Target, the DUF1330 domain-containing protein from Acinetobacter: MSAYVIFICKKLNSKVHFDQYNRLARAASKGFEIKPLAFYGQAVALEQIETEGVAILEFPNLEQAQAWYQSDAYQEAKKQRDLAGDYMVLITEGLNIPS

Starting nanobody, numbered sequentially along its chain: EVQLVESGGGLVQPGGSLRLSCAASGFNSEFYAFSWVRQAPGKGLEWIGRIFMSGNYNYNPSLKSLVTISRDNSKNTLYLQMNSLRAEDTATYYCARVAPWGDGGGDDIGDDYDYWGQGTTVTVSS

Co-folded model of the target and the binder:
């Protein structure tokens, strides 16, 4: 059952740290099957939310998404993301979608 | 719809200067890095340089003294300034968007970009 990591950037405070985050996150993604489904495209805030951008990453399952997030490499990247902007981040399981 | 549209190409004399533009639309360009890439007639793609979200940049070392890349996020536009143009700078010039978590550093042009402009042609001739 696929899992999705959803990043909601409420406010981007530092493009320099965002550049560093992207570089380190790219390195941290090696060895994981990650499919970007959305990456800071146009987003429309409809109810009780403010955002400057949204990313959605698909993983093969919840365990892989959690392993990636908890990895030493990603946690190092997260230090830069914390400096880059105000984020809300969650993981959710998807539906079983018959092919 | 994601679009990148280059403009500003044309005929220029050797030793001249030219500024190319790349208008971006259909996405939030502030979250992306971009590169300029060129292709001379009958040649492969040559990476010119990359500009990050912050405005920091890298250039192909062989072109570093001849080009300047910049961006104006308020206009969703990227620029390539070229000076002291030579006949060998005759090429089609493309802007390309670096894919999510892509590098864009010139080592693997084929896989680092998810959208390309149509290109604008520069001819350097007397």
């Amino acid at each position: 059952m696929s899992a999705y990591v959803i990043f909601i950037c409420k406010k981007l405070n530092s493009k320099v740290h965002f550049d560093q985050y992207n570089r380190l996150a790219r390195a941290a993604s090696k060895g994981f099957e990650i499919k970007p489904l959305a990456f800071y495209g146009q987003a429309v805030a409809l109810e009780q939310i403010e955002t400057e951008g949204v990313a959605i990453l698909e993983f093969p399952n919840l365990e892989q998404a959690q392993a990636w997030y908890q990895s030493d490499a990603y946690q190092e990247a997260k230090k830069q993301r914390d400096l880059a902007g105000d984020y809300m981040v969650l993981i959710t399981e998807g539906l079983n979608i018959p092919s | 719809e994601v679009q990148l549209v280059e403009s500003g190409g044309g005929l220029v004399q050797p030793g001249g200067s030219l500024r190319l533009s790349c208008a971006a639309s259909g996405f939030n360009s502030e979250f992306y890095a971009f590169s300029w890439v060129r292709q001379a007639p009958g040649k492969g793609l040559e990476w010119i340089g990359r500009i990050f979200m912050s405005g920091n940049y890298n250039y192909n070392p062989s072109l570093k003294s001849l080009v300047t890349i910049s961006r104006d996020n308020s206009k969703n536009t990227l620029y390539l300034q070229m000076n002291s143009l030579r006949a060998e700078d005759t090429a089609t010039y493309y802007c390309a968007r670096v894919a999510p978590w892509g590098d864009g550093g010139g080592d693997d042009i084929g896989d680092d970009y998810d959208y390309w402009g149509q290109g604008t042609t520069v001819t350097v001739s007397s």

All structures here were modeled, and every effect on binding is a prediction rather than a measurement.

## Mutant 1: F52K

F52K left predicted affinity about unchanged, so the starting design remained the current lead. In CDR2, lysine rested against target D19 as phenylalanine had, without forming a salt bridge. Elsewhere, binder D112 gained a salt bridge to target R26 and binder W101 lost its hydrogen bond to target N22, changes that may have offset each other.

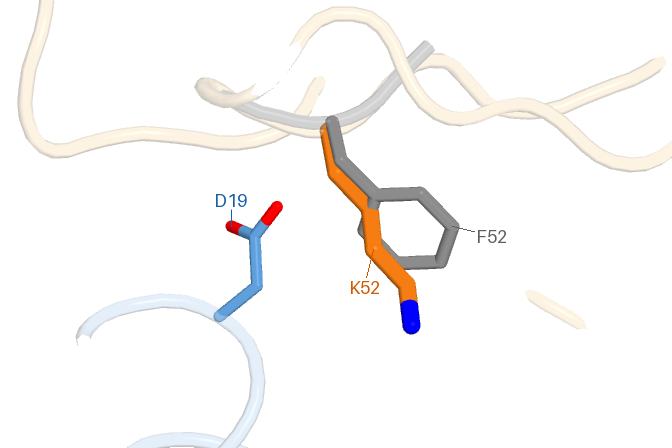
F52K beside target D19, with the old side chain in gray, the new one in orange and the target in blue. The close-ups each come from a single predicted structure, whose polar contacts are dashed; the discussion ignores those that don't recur across predictions.

## Mutant 2: S54P and G102N

Together, S54P and G102N were predicted to impair binding and were dropped. Binder S54 had touched target K15 and V16 and hydrogen-bonded to D19 through both backbone and side chain, while binder G102 only grazed target R26. Proline has neither a hydroxyl nor a backbone NH, a plausible cost, but the mutant could not be placed reliably and neither swap was tested alone.

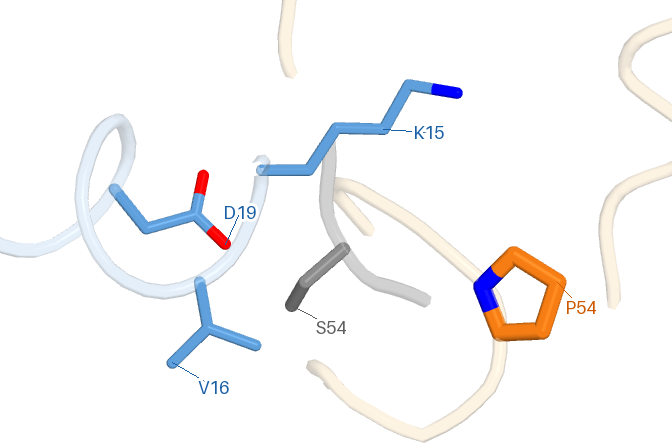
S54P laid onto the earlier design's pose, with target K15, V16 and D19.

## Mutant 3: N28K

Predicted affinity fell sharply with N28K, and the starting design was kept. This CDR1 asparagine had made only marginal contact with target Y40 and E52. With no dependable pose for the lysine mutant, the contacts did not explain so large a loss.

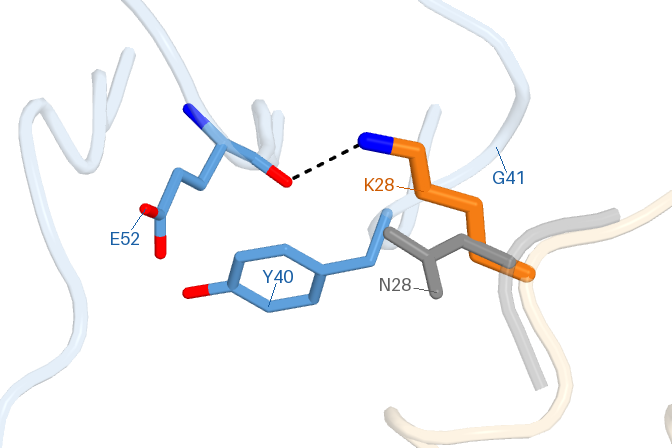
N28K with target Y40, G41 and E52.

## Mutant 4: Y32V and G102Y

The mutant carrying Y32V and G102Y scored below the current lead. Binder Y32 had lain against target F39 and hydrogen-bonded to its backbone. Valine may have been too short to do its job, or tyrosine too bulky to replace the glycine near target R26. The modeled pose was too uncertain to separate these possibilities.

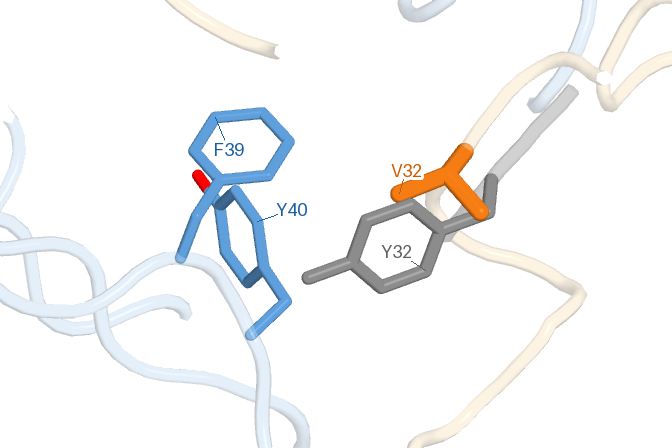
Y32V next to target F39 and Y40.

## Mutant 5: N28Y and F31N

Combining N28Y with F31N was predicted to impair binding severely, and neither was retained. Binder N28 had been peripheral, whereas F31 had nestled among target L12, F18, Y40 and E52. A small polar asparagine would probably cover that largely hydrophobic patch poorly, although no trustworthy pose emerged and N28Y may have contributed.

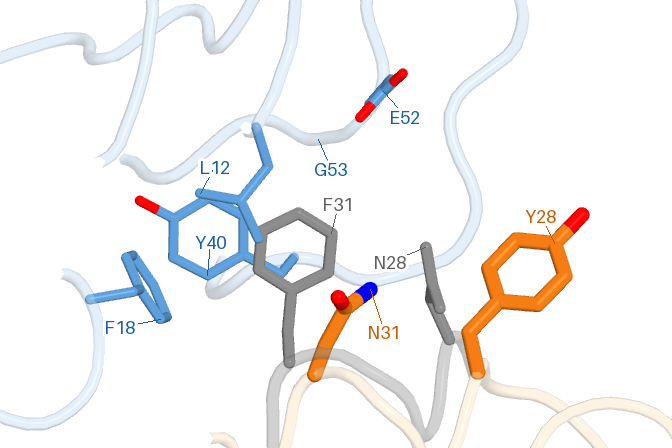
F31N and N28Y laid onto the earlier design's pose, with target L12, F18, Y40, E52 and G53.

## Mutant 6: M53W and W101Y

With M53W and W101Y, predicted affinity fell and the current lead stood. Binder M53 had contacted target F18 and D19. In CDR3, W101 had sat among target N22, A25, R26, S29, F39, L57 and W68, hydrogen-bonding to N22 and, through its own backbone, to R26. Both swaps altered interface residues and the mutant had no reliable placement, so this result could not assign the loss to either.

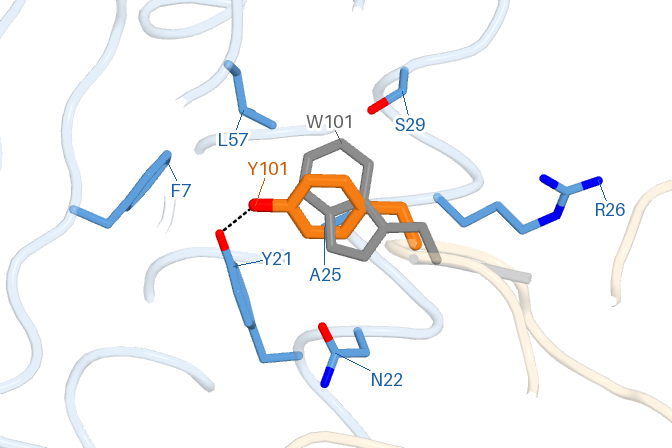
W101Y among target F7, Y21, N22, A25, R26, S29 and L57.

## Mutant 7: M53K

M53K alone scored far below the current lead. The methionine had pressed against target F18 and D19, with its backbone hydrogen-bonded to D19. No convincing pose was found for the mutant. Lysine is similarly long and flexible, so the likely problem was its charge in a spot beside F18 that suited a nonpolar chain.

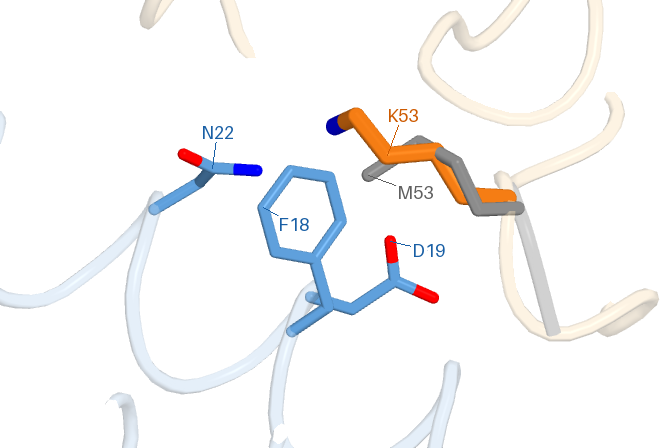
M53K with target F18, D19 and N22.

## Mutant 8: F52K and D103S

The pairing of F52K and D103S was predicted to improve binding, and this mutant became the current lead. Binder position 52 stayed against target D19. Binder D103 had formed a salt bridge with target R26, whereas serine merely brushed target P36.

Since F52K alone had been neutral, D103S probably drove the gain, by itself or in concert with the lysine. The contacts did not explain why giving up a salt bridge helped.

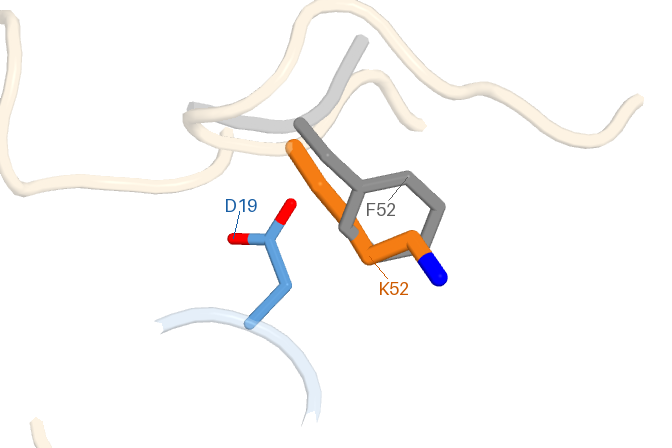
F52K alongside target D19.

## Mutant 9: W101Y

Predicted affinity rose when W101Y was added alone, and the swap was carried forward with K52 and S103. Tyrosine gave up tryptophan's hydrogen bond to target N22 for one to Y21. It kept contact with target A25, L57 and W68, added Y21 and F39, and hydrogen-bonded through its backbone to S29. Binder V98 also settled against target R26.

The smaller ring with its hydroxyl tip seemed to suit this aromatic pocket better. In hindsight, that pointed to M53W as the liability in mutant 6, though the backgrounds differed.

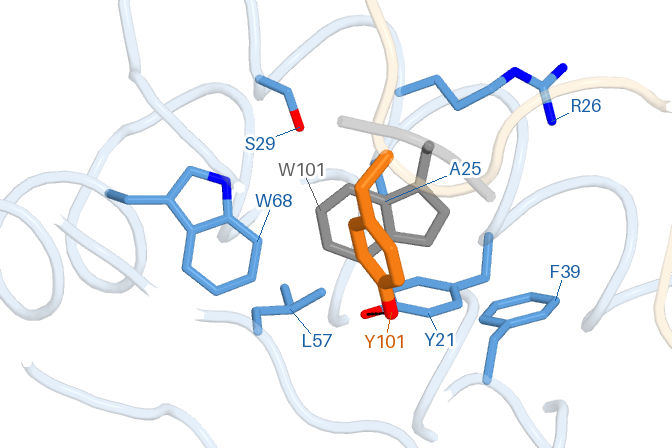
W101Y among target Y21, A25, R26, S29, F39, L57 and W68.

## Mutant 10: Y32M

Y32M was predicted to impair binding and was set aside. Both the old and new side chains touched target F39, so no lost contact accounted for the result. A rigid aromatic ring may simply have fitted against F39 better than a flexible methionine.

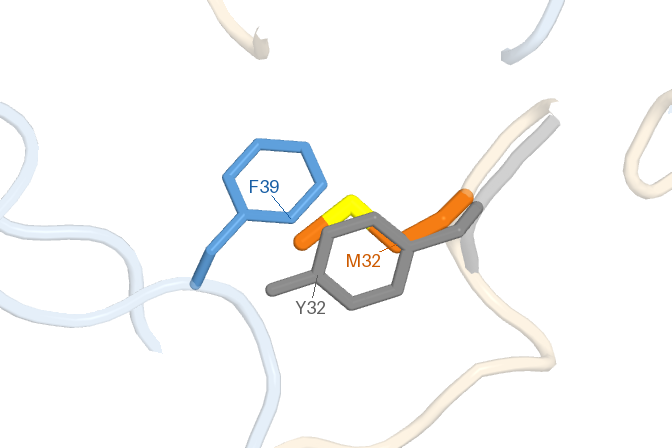
Y32M beside target F39.

## Mutant 11: P100Y and G102Q

Swapping in P100Y and G102Q brought a steep fall in predicted affinity, leaving the current lead in place. Binder P100 had rested on target P36 and F39, and binder G102 had skimmed target R26 and S29. The mutant's pose was unresolved. Proline and glycine both have unusual backbone preferences, so replacing either could have disturbed the loop that presented Y101.

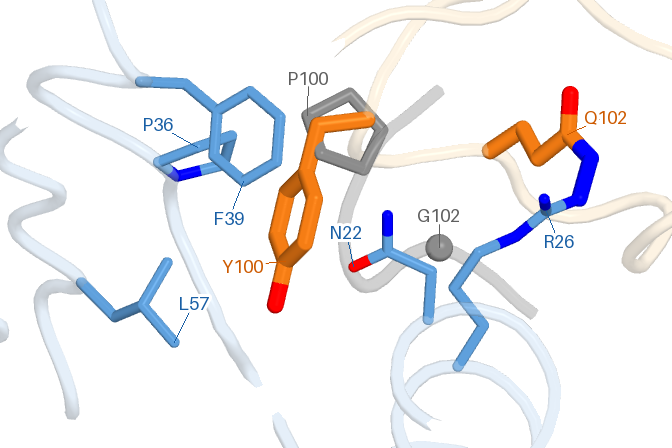
P100Y and G102Q with target N22, R26, P36, F39 and L57.

## Mutant 12: F31W

F31W scored about level with the current lead and was not adopted. Tryptophan covered target L12, F18 and Y40, just as phenylalanine had. The patch appeared to accept a larger aromatic ring without rewarding the extra size.

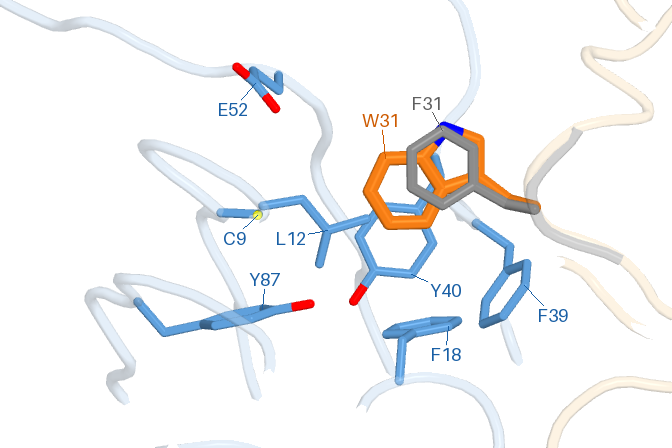
F31W with target C9, L12, F18, F39, Y40, E52 and Y87.

## Mutant 13: M53S and P100L

M53S with P100L scored far below the current lead. Binder M53 had reached target L12, K15 and F18, while binder P100 lay against target P36 and F39. Serine would offer much less nonpolar surface, and leucine would release proline's hold on the backbone. Either could have mattered, and there was no credible pose to decide between them.

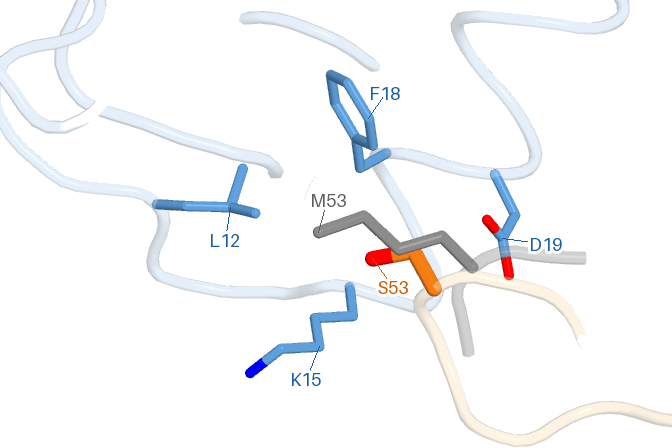
M53S with target L12, K15, F18 and D19.

## Mutant 14: Y57T and S103G

Y57T and S103G together were predicted to improve binding, and both entered the current lead. Binder position 57 had no stable target contact before or after, and position 103 stayed at the fringe of target R26. Direct contacts therefore offered no explanation. Glycine may have eased the CDR3 conformation, but the two swaps were not separated.

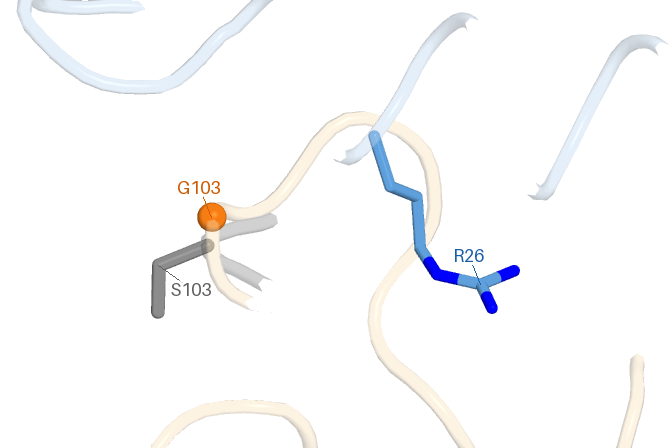
S103G near target R26.

## Mutant 15: Y101R

Predicted affinity fell heavily with Y101R, so tyrosine stayed. Arginine lost the hydrogen bonds to target Y21 and S29 and the packing in the surrounding pocket, lying instead against the similarly charged target R26. The pose shifted, rearranging CDR1 contacts and separating binder M53 from target L12. Lost ring packing and charge repulsion were the likely causes.

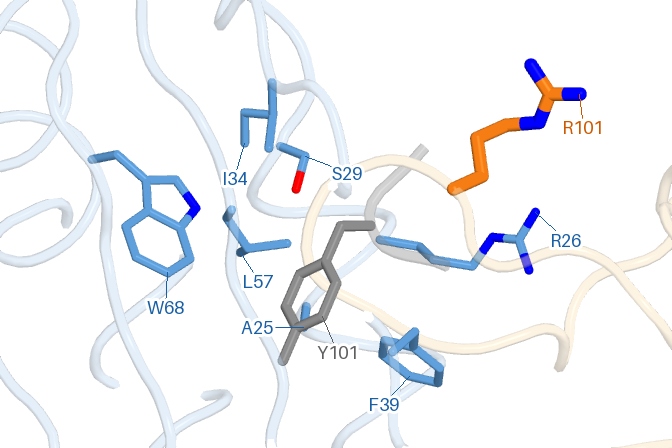
Y101R with target A25, R26, S29, I34, F39, L57 and W68.

## Mutant 16: N56D and G103E

The combination of N56D and G103E was predicted to impair binding greatly and was discarded. Binder position 56 lost its faint contact with target V16 and D19. Binder E103 made a salt bridge with target R26, but the pose moved and binder M53 left target L12.

An added negative charge near target D19 could have been unfavorable, or the glutamate could have pulled CDR3 out of place. As with mutant 8, the design with a salt bridge from position 103 was the lower-scoring one.

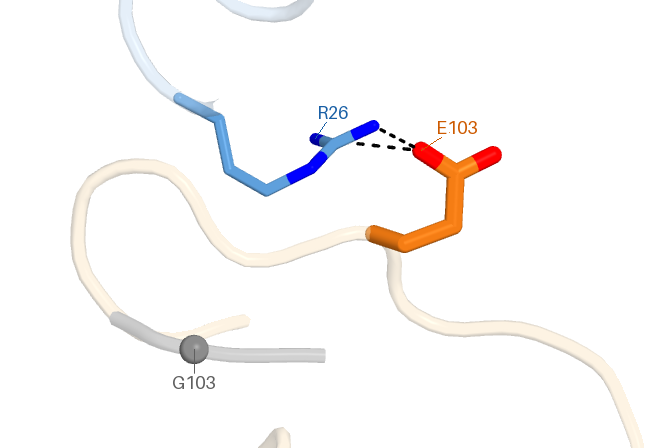
G103E and target R26, with the old binder laid onto the new pose.

## Mutant 17: Y32F and G103W

Y32F plus G103W scored far below the current lead. Binder F32 still leaned on target F39, while binder W103 found no lasting contact. Binder Y101 lost its packing against target Y21 and W68, and moving binder R50 away from the like charge of target R26 did not make up the difference. The bulky tryptophan may have distorted CDR3, although a cost from Y32F could not be excluded.

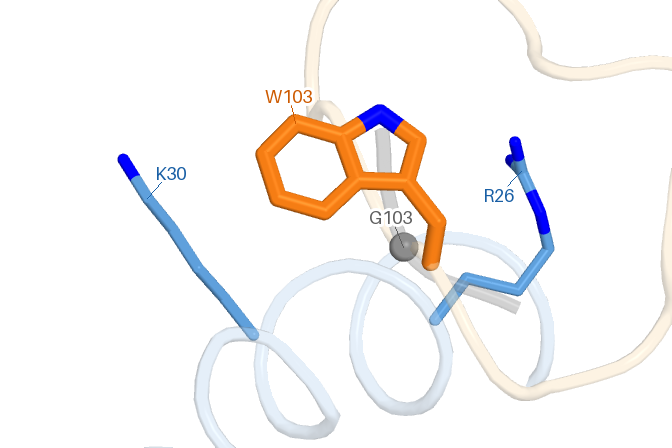
G103W near target R26 and K30.

## Mutant 18: Y32H and Y101L

With Y32H and Y101L, predicted affinity fell by a wide margin, and neither swap was kept. Histidine stayed against target F39 and added a hydrogen bond to its backbone. Leucine touched only target I34 and L57, losing tyrosine's hydrogen bonds and most of its packing. Binder E30 also lost its salt bridge to target K15 and approached the like-charged target E52. Poor filling of the pocket was a plausible cause, but Y101L was not tested alone.

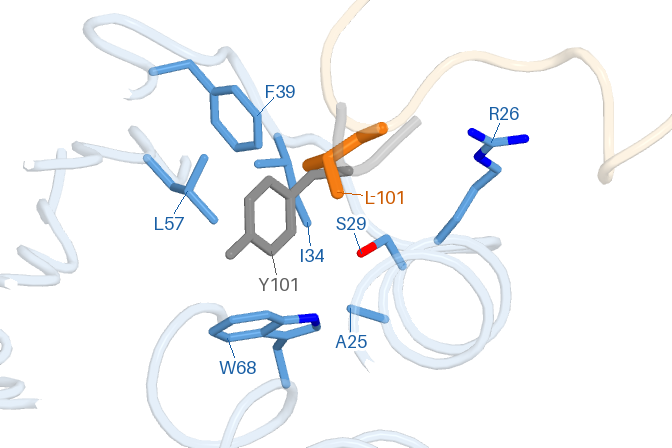
Y101L with target A25, R26, S29, I34, F39, L57 and W68.

## The final design

Mutant 14 was the best overall, with predicted binding far better than that of the start. It carried F52K, Y57T, W101Y and D103G, the last by way of serine.

Final sequence: EVQLVESGGGLVQPGGSLRLSCAASGFNSEFYAFSWVRQAPGKGLEWIGRIKMSGNTNYNPSLKSLVTISRDNSKNTLYLQMNSLRAEDTATYYCARVAPYGGGGGDDIGDDYDYWGQGTTVTVSS

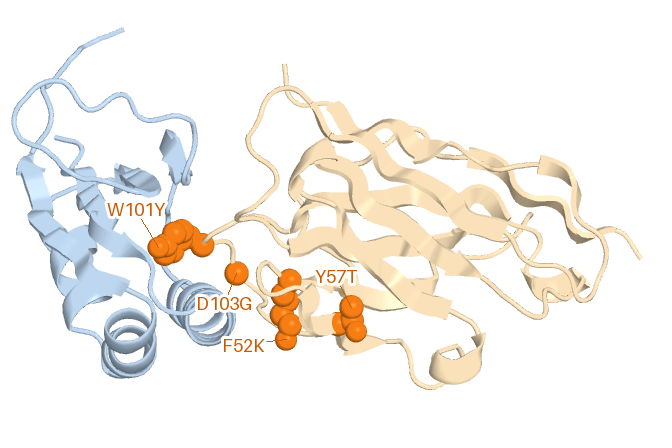
The whole final complex, with the target in pale blue, the binder in pale orange and side chains that differ from the start as orange spheres.

## What the target wants from a binder

The predictions favored an aromatic residue at binder position 101, ideally tyrosine, which fitted among target Y21, A25, F39, L57 and W68 and hydrogen-bonded to Y21. They also favored rings in CDR1: phenylalanine or tryptophan at 31 against target F18 and Y40, and tyrosine at 32 against target F39. In CDR2, the preferred methionine at 53 supplied a flexible nonpolar chain beside target L12, K15 and F18.

Polar contacts completed the modeled interface, linking binder N28 to the backbone of target Y40, binder E30 to target K15, and binder S54 and the M53 backbone to target D19. Binder position 52 accepted either phenylalanine or lysine. The better-scoring designs kept S54, P100 and G102 and had a small, uncharged residue at 103, though that evidence came from paired swaps.

The predictions argued most clearly against a positive charge at binder positions 28, 53 and 101, and against methionine at 32. More tentatively, they disfavored bulk at 100, 102 or 103, and an acidic residue at 103 even when it formed a salt bridge with target R26.